User: How does a binder cover a surface where positive and negative charges lie right beside exposed hydrophobic side chains? Burying the greasy parts risks taking water away from the charges. My target is a PTS EIIB type-1 domain-containing protein from the Terrabacteria group, possibly just one domain of it.

Target sequence: MRDRALKFIEALGGIDNIEEIEGCITRLRGTVVDAGKVDLKKLKGLGIVGQPILMGKGIQIVVGTYAELIGTAINEIMRGK

Starting minibinder, 86 residues: QSFEQFDKKVDREMEREEKDMEERYKAALKQGGQKAQKAQNIYKKFNKSMNKYKNIRKKLKKSDKSLYRKVTYSYFLYFDILLLQL

Predicted structure:
């Protein structure tokens, strides 16, 4: 799960570009600092459903039933482990 | 995750799903034509399935909490598929 979370962080523009992110049943929901740093092609390559939804600084990614595990793993890395 | 924590999360996410769908629906209506007609069909499917989920949720919370979790994920994936078509 950690390796997958690192790939999401990279695609979202790195740790410093992620303001908030949460796993919500089937989606990752978050906000970013700079939408221009989000690499939509990398996100699409991470086994997501459909296209990422990027509106302003808000992002939603349908990831399926592991959304909460992925979101938890991302937040553990952001907290320094 | 405790039943109460999961159930509260479902309440929150149902409201977010309804808001997300309505926002995308209204944006698609402004484009008119085939996009507006497709959006009307998708929004009708969403409202019907959300109402059905609400009824099933009430029954399963009382009778089968394991099935409640499984059915919830299935419905939320369906909601995601509908949203992505808008």
């Amino acid at each position: 799960m950690r390796d997958r979370a690192l790939k999401f962080i990279e695609a979202l523009g790195g740790i410093d570009n992620i303001e908030e992110i949460e796993g919500c049943i089937t989606r990752l929901r978050g906000t970013v600092v700079d939408a221009g740093k989000v690499d939509l092609k990398k996100l699409k390559g991470l086994g997501i459903v459909g296209q990422p939804i990027l509106m302003g600084k808000g992002i939603q990614i349908v990831v399926g039933t592991y959304a909460e595990l992925i979101g938890t793993a991302i937040n553990e890395i952001m907290r320094g482990k | 995750q405790s039943f109460e924590q999961f159930d509260k999360k479902v309440d929150r996410e149902m409201e977010r799903e309804e808001k997300d769908m309505e926002e995308r629906y209204k944006a698609a209506l402004k484009q008119g034509g085939q996009k507006a007609q497709k959006a009307q069909n998708i929004y009708k499917k969403f409202n019907k399935s959300m109402n059905k989920y609400k009824n099933i949720r009430k029954k399963l919370k009382k009778s089968d909490k394991s099935l409640y979790r499984k059915v919830t994920y299935s419905y939320f994936l369906y909601f995601d598929i509908l949203l992505l078509q808008l």

Model: The starting design divides the job between two helices. Helix 1 sets acidic side chains against target R27 and R29, and basic ones against target E22 and E68. Helix 3 lays mostly hydrophobic side chains over target I25, T26, V49, I53 and V62. All structures here, and all verdicts on whether binding rises, falls or holds, are computed rather than measured. Each trial modifies the incumbent, the best design so far, and is compared with it.

User: Trial 1 is E17Y, in helix 1, where the glutamate forms a salt bridge with target R27. What happens?

Model: Predicted affinity decreases. The tyrosine hydrogen-bonds to target T26, but the bridge is gone, and binder D20 also loses its bridges to target R27 and R29. A bulky neutral ring probably unsettles the surrounding charge network.

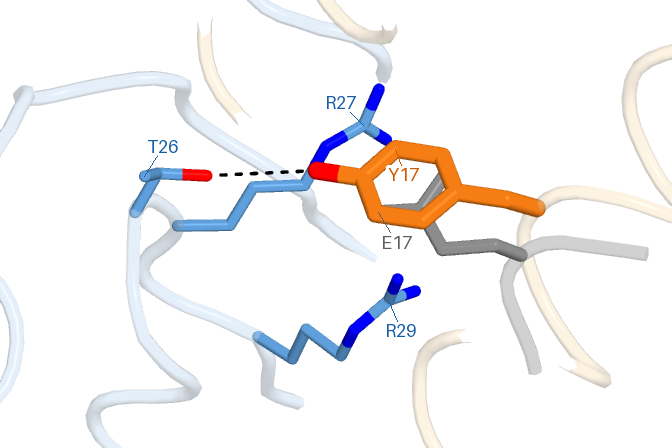
E17Y with target T26, R27 and R29; in close-ups the old side chain is gray, the new one orange and target residues blue. Dashes in these pictures mark polar contacts in a single prediction; the description keeps to bonds found in a majority of the models.

User: Trial 2 combines R16T and D20S. Binder R16 pairs with target E22 and lies against R29, while binder D20 pairs with target R27 and R29.

Model: The design comes out far behind in the prediction. Threonine still rests on target R29, and serine only grazes target Q60. Losing the salt bridges is the likely cause, though this trial cannot divide the cost between the substitutions.

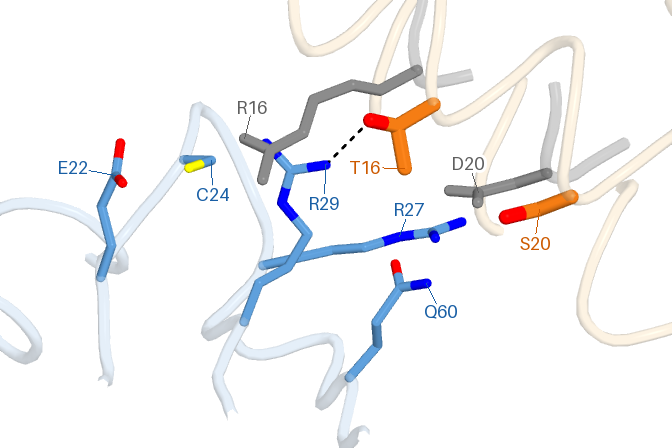
R16T and D20S with target E22, C24, R27, R29 and Q60.

User: What about E13K with L83G in trial 3? Binder E13 contacts target C24 and I25 and bridges to R29; binder L83, in helix 3, touches target I53.

Model: It is far inferior by the score, and no reliable bound arrangement emerges. Lysine may repel target R29, while glycine removes a hydrophobic contact and may loosen the helix. Either could be responsible.

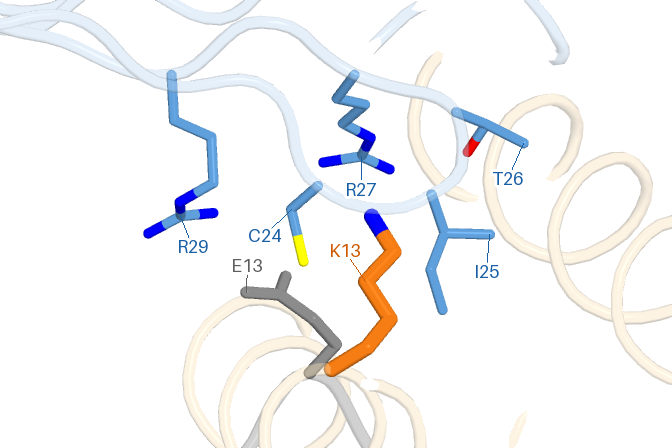
E13K with target C24, I25, T26, R27 and R29.

User: Trial 4 is Y73P. This helix 3 tyrosine sits against target I25 and T65.

Model: The modelled interface deteriorates. Proline keeps only the contact with target T65, and binder L77, L83 and L84 all lose packing. Proline lacks the backbone NH that helical hydrogen bonding uses, so it may shift the rest of the helix.

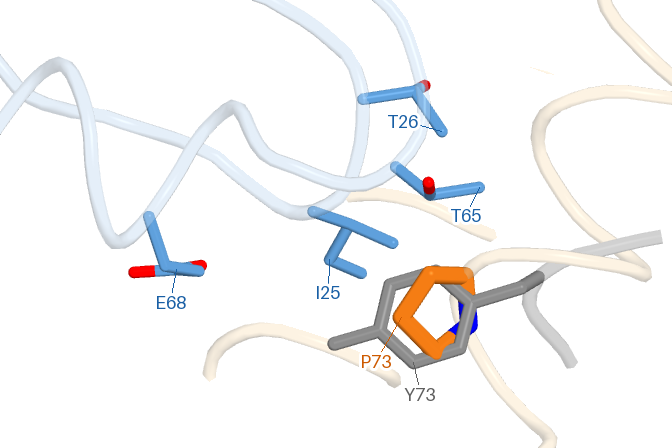
Y73P with target I25, T26, T65 and E68.

User: Trial 5 is R16E alone. The arginine pairs with target E22 but also sits near the like charge of target R29.

Model: Predicted affinity decreases sharply. Glutamate lies along target R29 without forming a salt bridge, the link from this position to target E22 disappears, and binder D20 loses its bridge to R29. The arginine's place in the network apparently outweighs any repulsion.

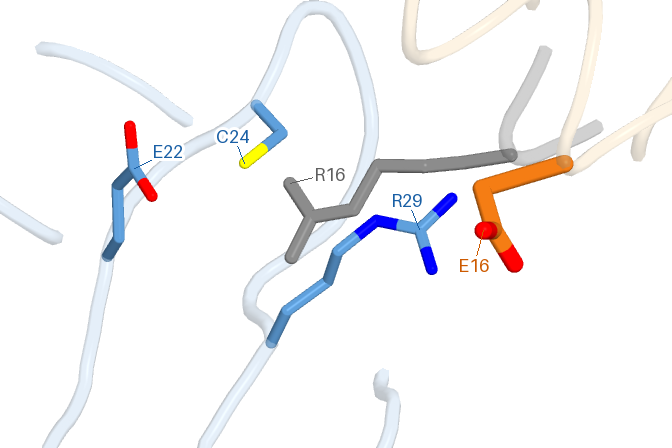
R16E with target E22, C24 and R29.

User: Trial 6 is D80I, in helix 3. The aspartate hydrogen-bonds to target T26, bridges to R27, and fits against R27 and V62.

Model: This falls far behind in the prediction, and the binder cannot be placed with confidence. Isoleucine can form neither the hydrogen bond nor the salt bridge, which suggests that this mostly hydrophobic face depends on a polar anchor.

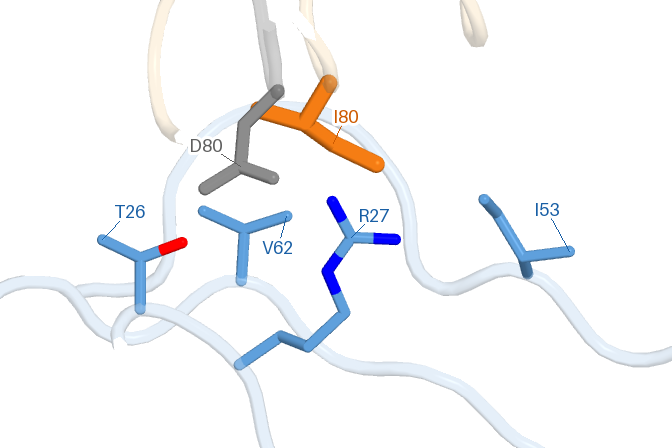
D80I with target T26, R27, I53 and V62.

User: Trial 7 changes that same aspartate, as D80N, together with L84R. The leucine nestles among target V49, I53 and V62.

Model: The pair is far inferior by the score, with no dependable model of the complex. Asparagine removes the charge facing target R27, and arginine brings a charge to a hydrophobic patch. Both are plausible costs, but neither is isolated.

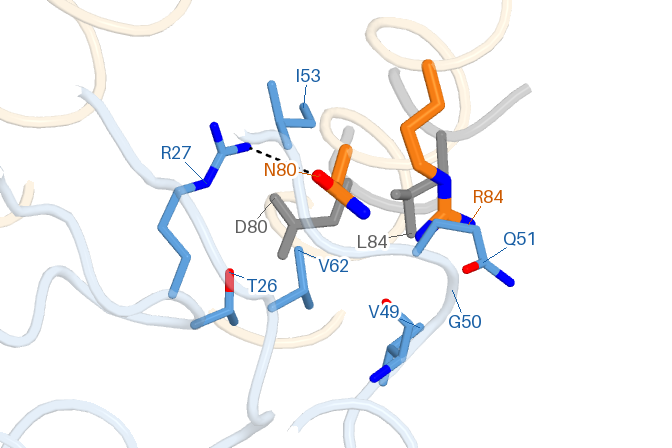
D80N and L84R with target T26, R27, V49, G50, Q51, I53 and V62.

User: How does D20K fare in trial 8? It replaces the helix 1 partner of target R27 and R29.

Model: Predicted affinity decreases greatly, and the binder's position becomes uncertain. Putting a positive charge beside those arginines probably turns attraction into repulsion.

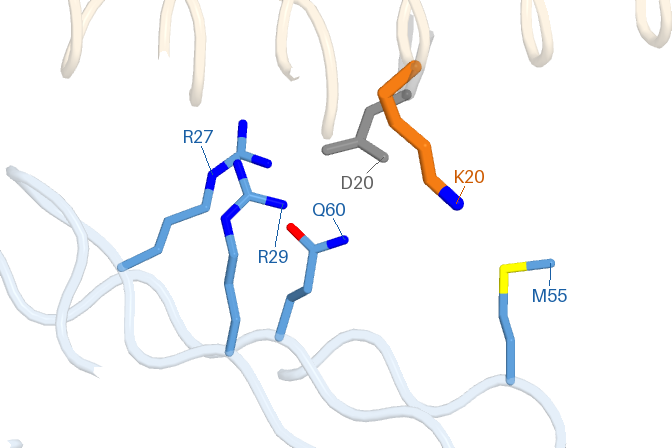
D20K with target R27, R29, M55 and Q60.

User: Trial 9 replaces the same arginine-bridging aspartate with a large aromatic residue, D20W.

Model: The modelled interface deteriorates badly. Tryptophan reaches target M55, while binder L84 slips off target V62. The new hydrophobic contact seems a poor exchange for the salt bridges, consistent with the serine and lysine variants, which also lack the negative charge.

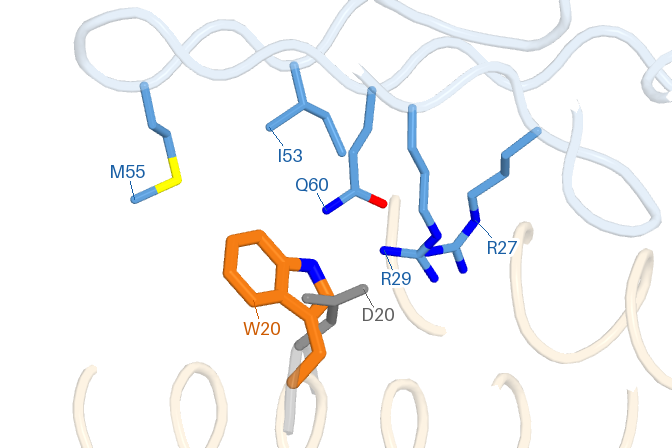
D20W with target R27, R29, I53, M55 and Q60.

User: Trial 10 is N41K, in helix 2, where the asparagine has no lasting contact with the target.

Model: Predicted affinity is essentially unchanged, and the incumbent stays. Lysine does not engage the target either, which probably explains the indifference.

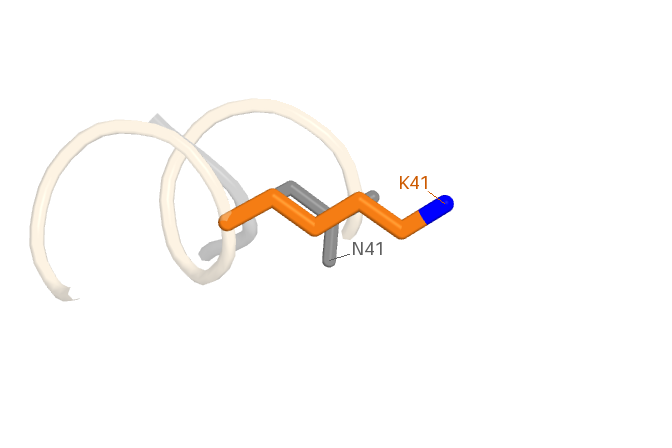
N41K, with no target residue near enough to draw.

User: Trial 11 is D80T, at the aspartate that meets target T26, R27 and V62. What does a hydroxyl do there?

Model: The design comes out far behind in the prediction, without a trustworthy bound structure. Polarity alone appears insufficient: threonine has no charge to offer target R27, and its branching near the backbone suits helices poorly.

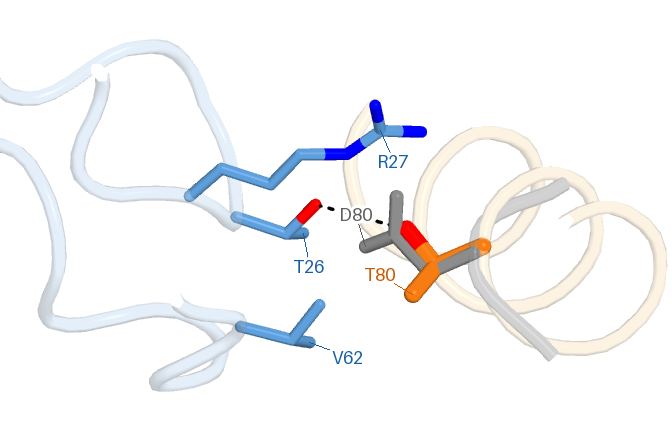
D80T with target T26, R27 and V62.

User: Trial 12 pairs F79Q with D80Q. Binder F79 only brushes target R27, the salt-bridge partner of binder D80.

Model: It is far inferior by the score. Binder Q79 makes no persistent contact. Binder Q80 keeps the hydrogen bond to target T26 and the packing against R27 and V62, but not the salt bridge, and binder L84 loses target V49 and V62. The missing charge fits every substitution tried at position 80, although F79Q may contribute.

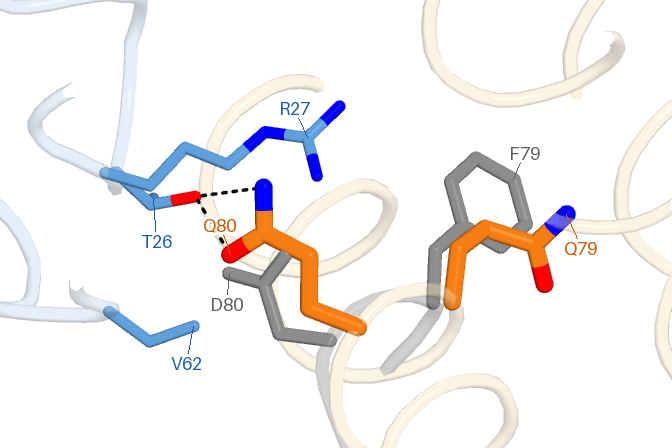
F79Q and D80Q with target T26, R27 and V62.

User: Trial 13 brings Q1I and L84Q. Binder Q1, at the chain's start, skims target E68; binder L84 covers target V49, I53 and V62.

Model: Predicted affinity decreases. Isoleucine finds no stable partner, while the new glutamine lies against target G50 and hydrogen-bonds to the backbone of Q51. Leaving the hydrophobic patch is the likelier cost, but the substitutions are not tested separately.

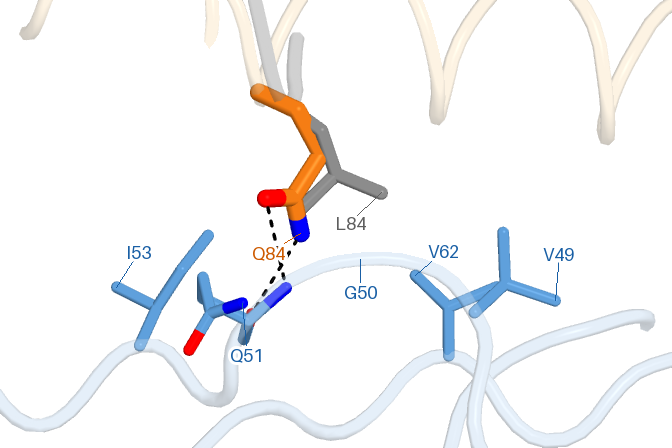
L84Q with target V49, G50, Q51, I53 and V62.

User: Trial 14 is Y73V with D80L. The tyrosine contacts target I25 and T65, and the aspartate target T26, R27 and V62.

Model: This lands far behind in the prediction, with no well-defined complex to inspect. Losing the aspartate could be enough, judging from the other variants there, so the valine's effect remains unknown.

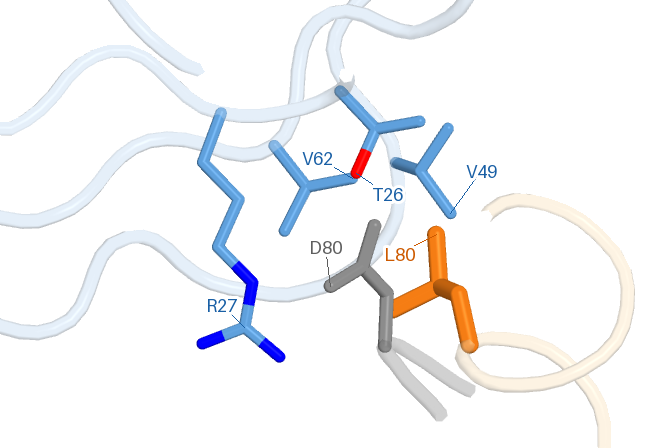
D80L with target T26, R27, V49 and V62.

User: And F76I with L77M in trial 15? In helix 3, the phenylalanine leans on target I25 and the leucine on target T26.

Model: The result is about level by the score, so neither is carried forward. Isoleucine touches target I25 and T26, and methionine target T26 and V62. Meanwhile binder L83 loses target I53, and binder K9 loses its hydrogen bond to the backbone of target G23. These positions seem to tolerate other hydrophobic shapes.

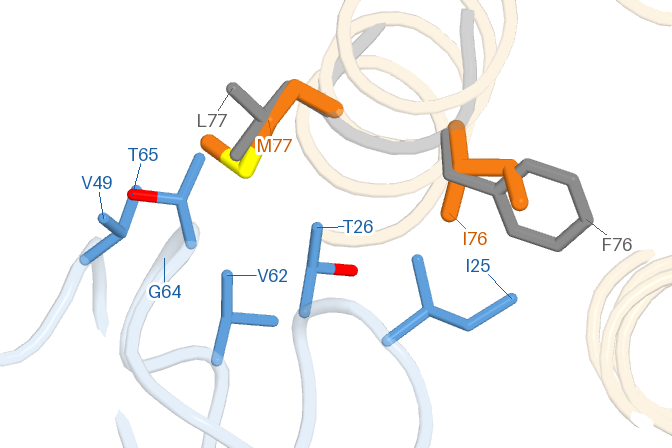
F76I and L77M with target I25, T26, V49, V62, G64 and T65.

User: Trial 16 makes E23I and R24L in helix 1. Binder E23 has no regular target contact, and binder R24 only just reaches target I53.

Model: The modelled interface improves, and this design becomes the incumbent. Isoleucine stays clear of the target, while leucine lightly touches target M55. So little contact hardly explains the gain. Removing a charge beside hydrophobic residues may help, but neither substitution can take the credit alone.

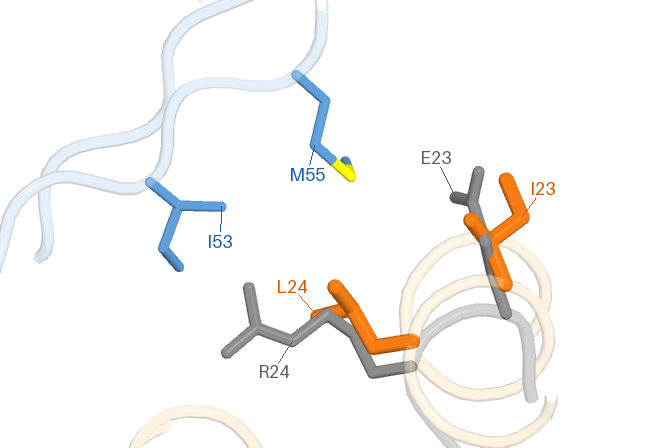
E23I and R24L with target I53 and M55.

User: Trial 17 adds K45E to that incumbent. The lysine sits in helix 2 and makes no sustained contact with the target.

Model: Predicted affinity increases, so K45E is carried forward with E23I and R24L. The glutamate has no target partner either, so contacts do not explain the result. An effect on the binder's own fold or overall charge is possible.

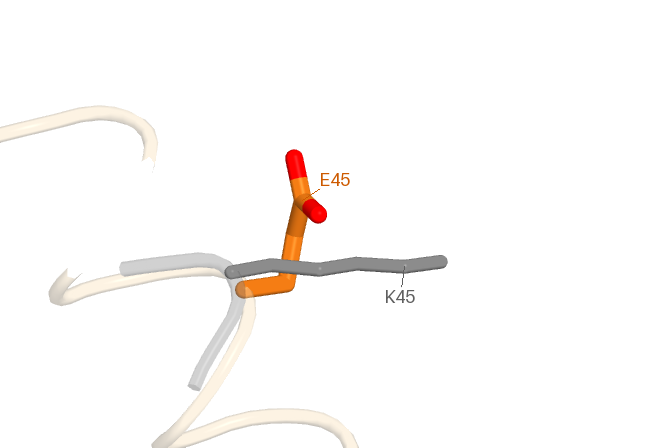
K45E, with no target residue near enough to draw.

User: Trial 18 combines R16E and F79W. Binder R16 bridges to target E22 beside R29, and binder F79 is at the fringe of target R27.

Model: The combination is far inferior by the score. Tryptophan remains at that fringe, and glutamate again rests on target R29 with no bridge to E22. Since R16E alone is very costly in trial 5, the charge reversal probably dominates.

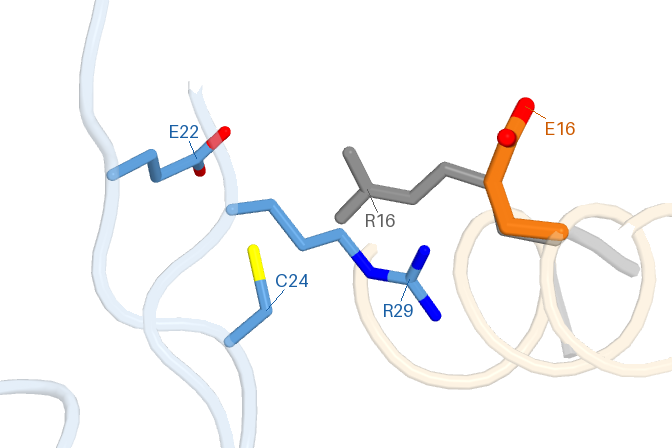
R16E with target E22, C24 and R29.

User: Trial 19 is E17F. In the incumbent, this glutamate both lies against target R27 and forms a salt bridge with it.

Model: Predicted affinity decreases steeply. Phenylalanine keeps the packing but cannot pair with the charge, and binder L24 loses contact with target M55. As with tyrosine, an aromatic ring seems unable to stand in for the carboxylate.

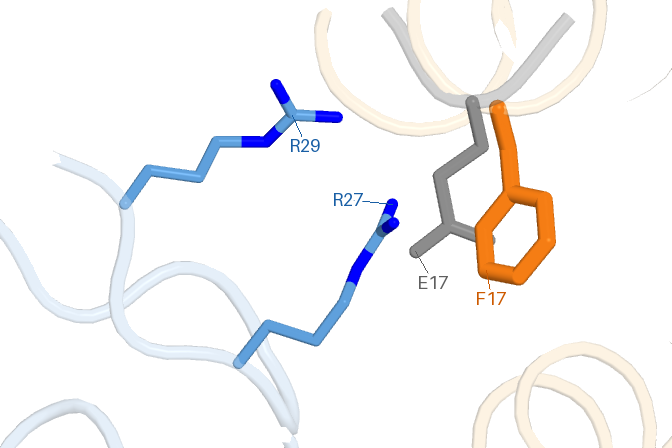
E17F with target R27 and R29.

User: Which design is best overall?

Model: The one carrying E23I, R24L and K45E. It comes out far ahead of the start in the prediction, with a confidently modelled interface in which binder L24 rests against target M55 and binder D20 also hydrogen-bonds to target Q60.

Final sequence: QSFEQFDKKVDREMEREEKDMEILYKAALKQGGQKAQKAQNIYKEFNKSMNKYKNIRKKLKKSDKSLYRKVTYSYFLYFDILLLQL

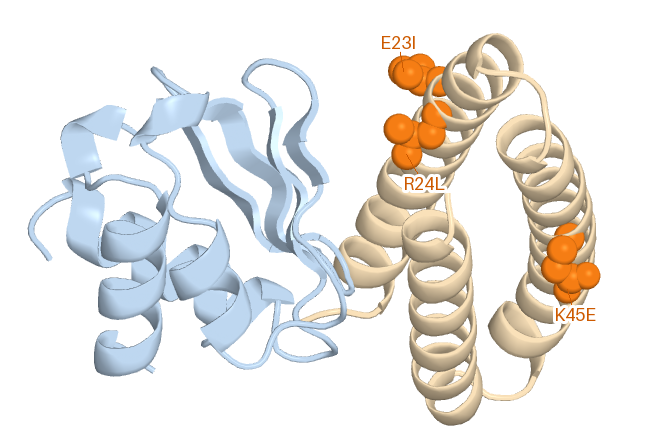
The whole final complex, with the target pale blue, the binder pale orange and side chains that differ from the start as orange spheres.

User: What does this target want from a binder, then?

Model: The predictions favor carboxylates around target R27 and R29, supplied by binder E17, D20 and D80, with D80 also hydrogen-bonding to target T26. Binder E13 probably belongs with them, though it is only changed alongside another residue. They also favor binder R16 opposite target E22. Binder K9 and R12 pair with target E68 and E22 respectively, but are untested.

Around that network, the predictions favor hydrophobic side chains on an intact helix 3: binder Y73 against target I25 and T65, adaptable nonpolar residues at 76 and 77, and leucines at 83 and 84 over the target's V49, I53 and V62 patch, although that evidence comes mostly from paired substitutions. The computed gains lie at or beyond the rim, with binder I23 and L24 together, and E45. The predictions disfavor proline in helix 3, polar residues on the hydrophobic patch and, above all, neutralizing or reversing the paired charges, even in exchange for new packing or a hydrogen bond.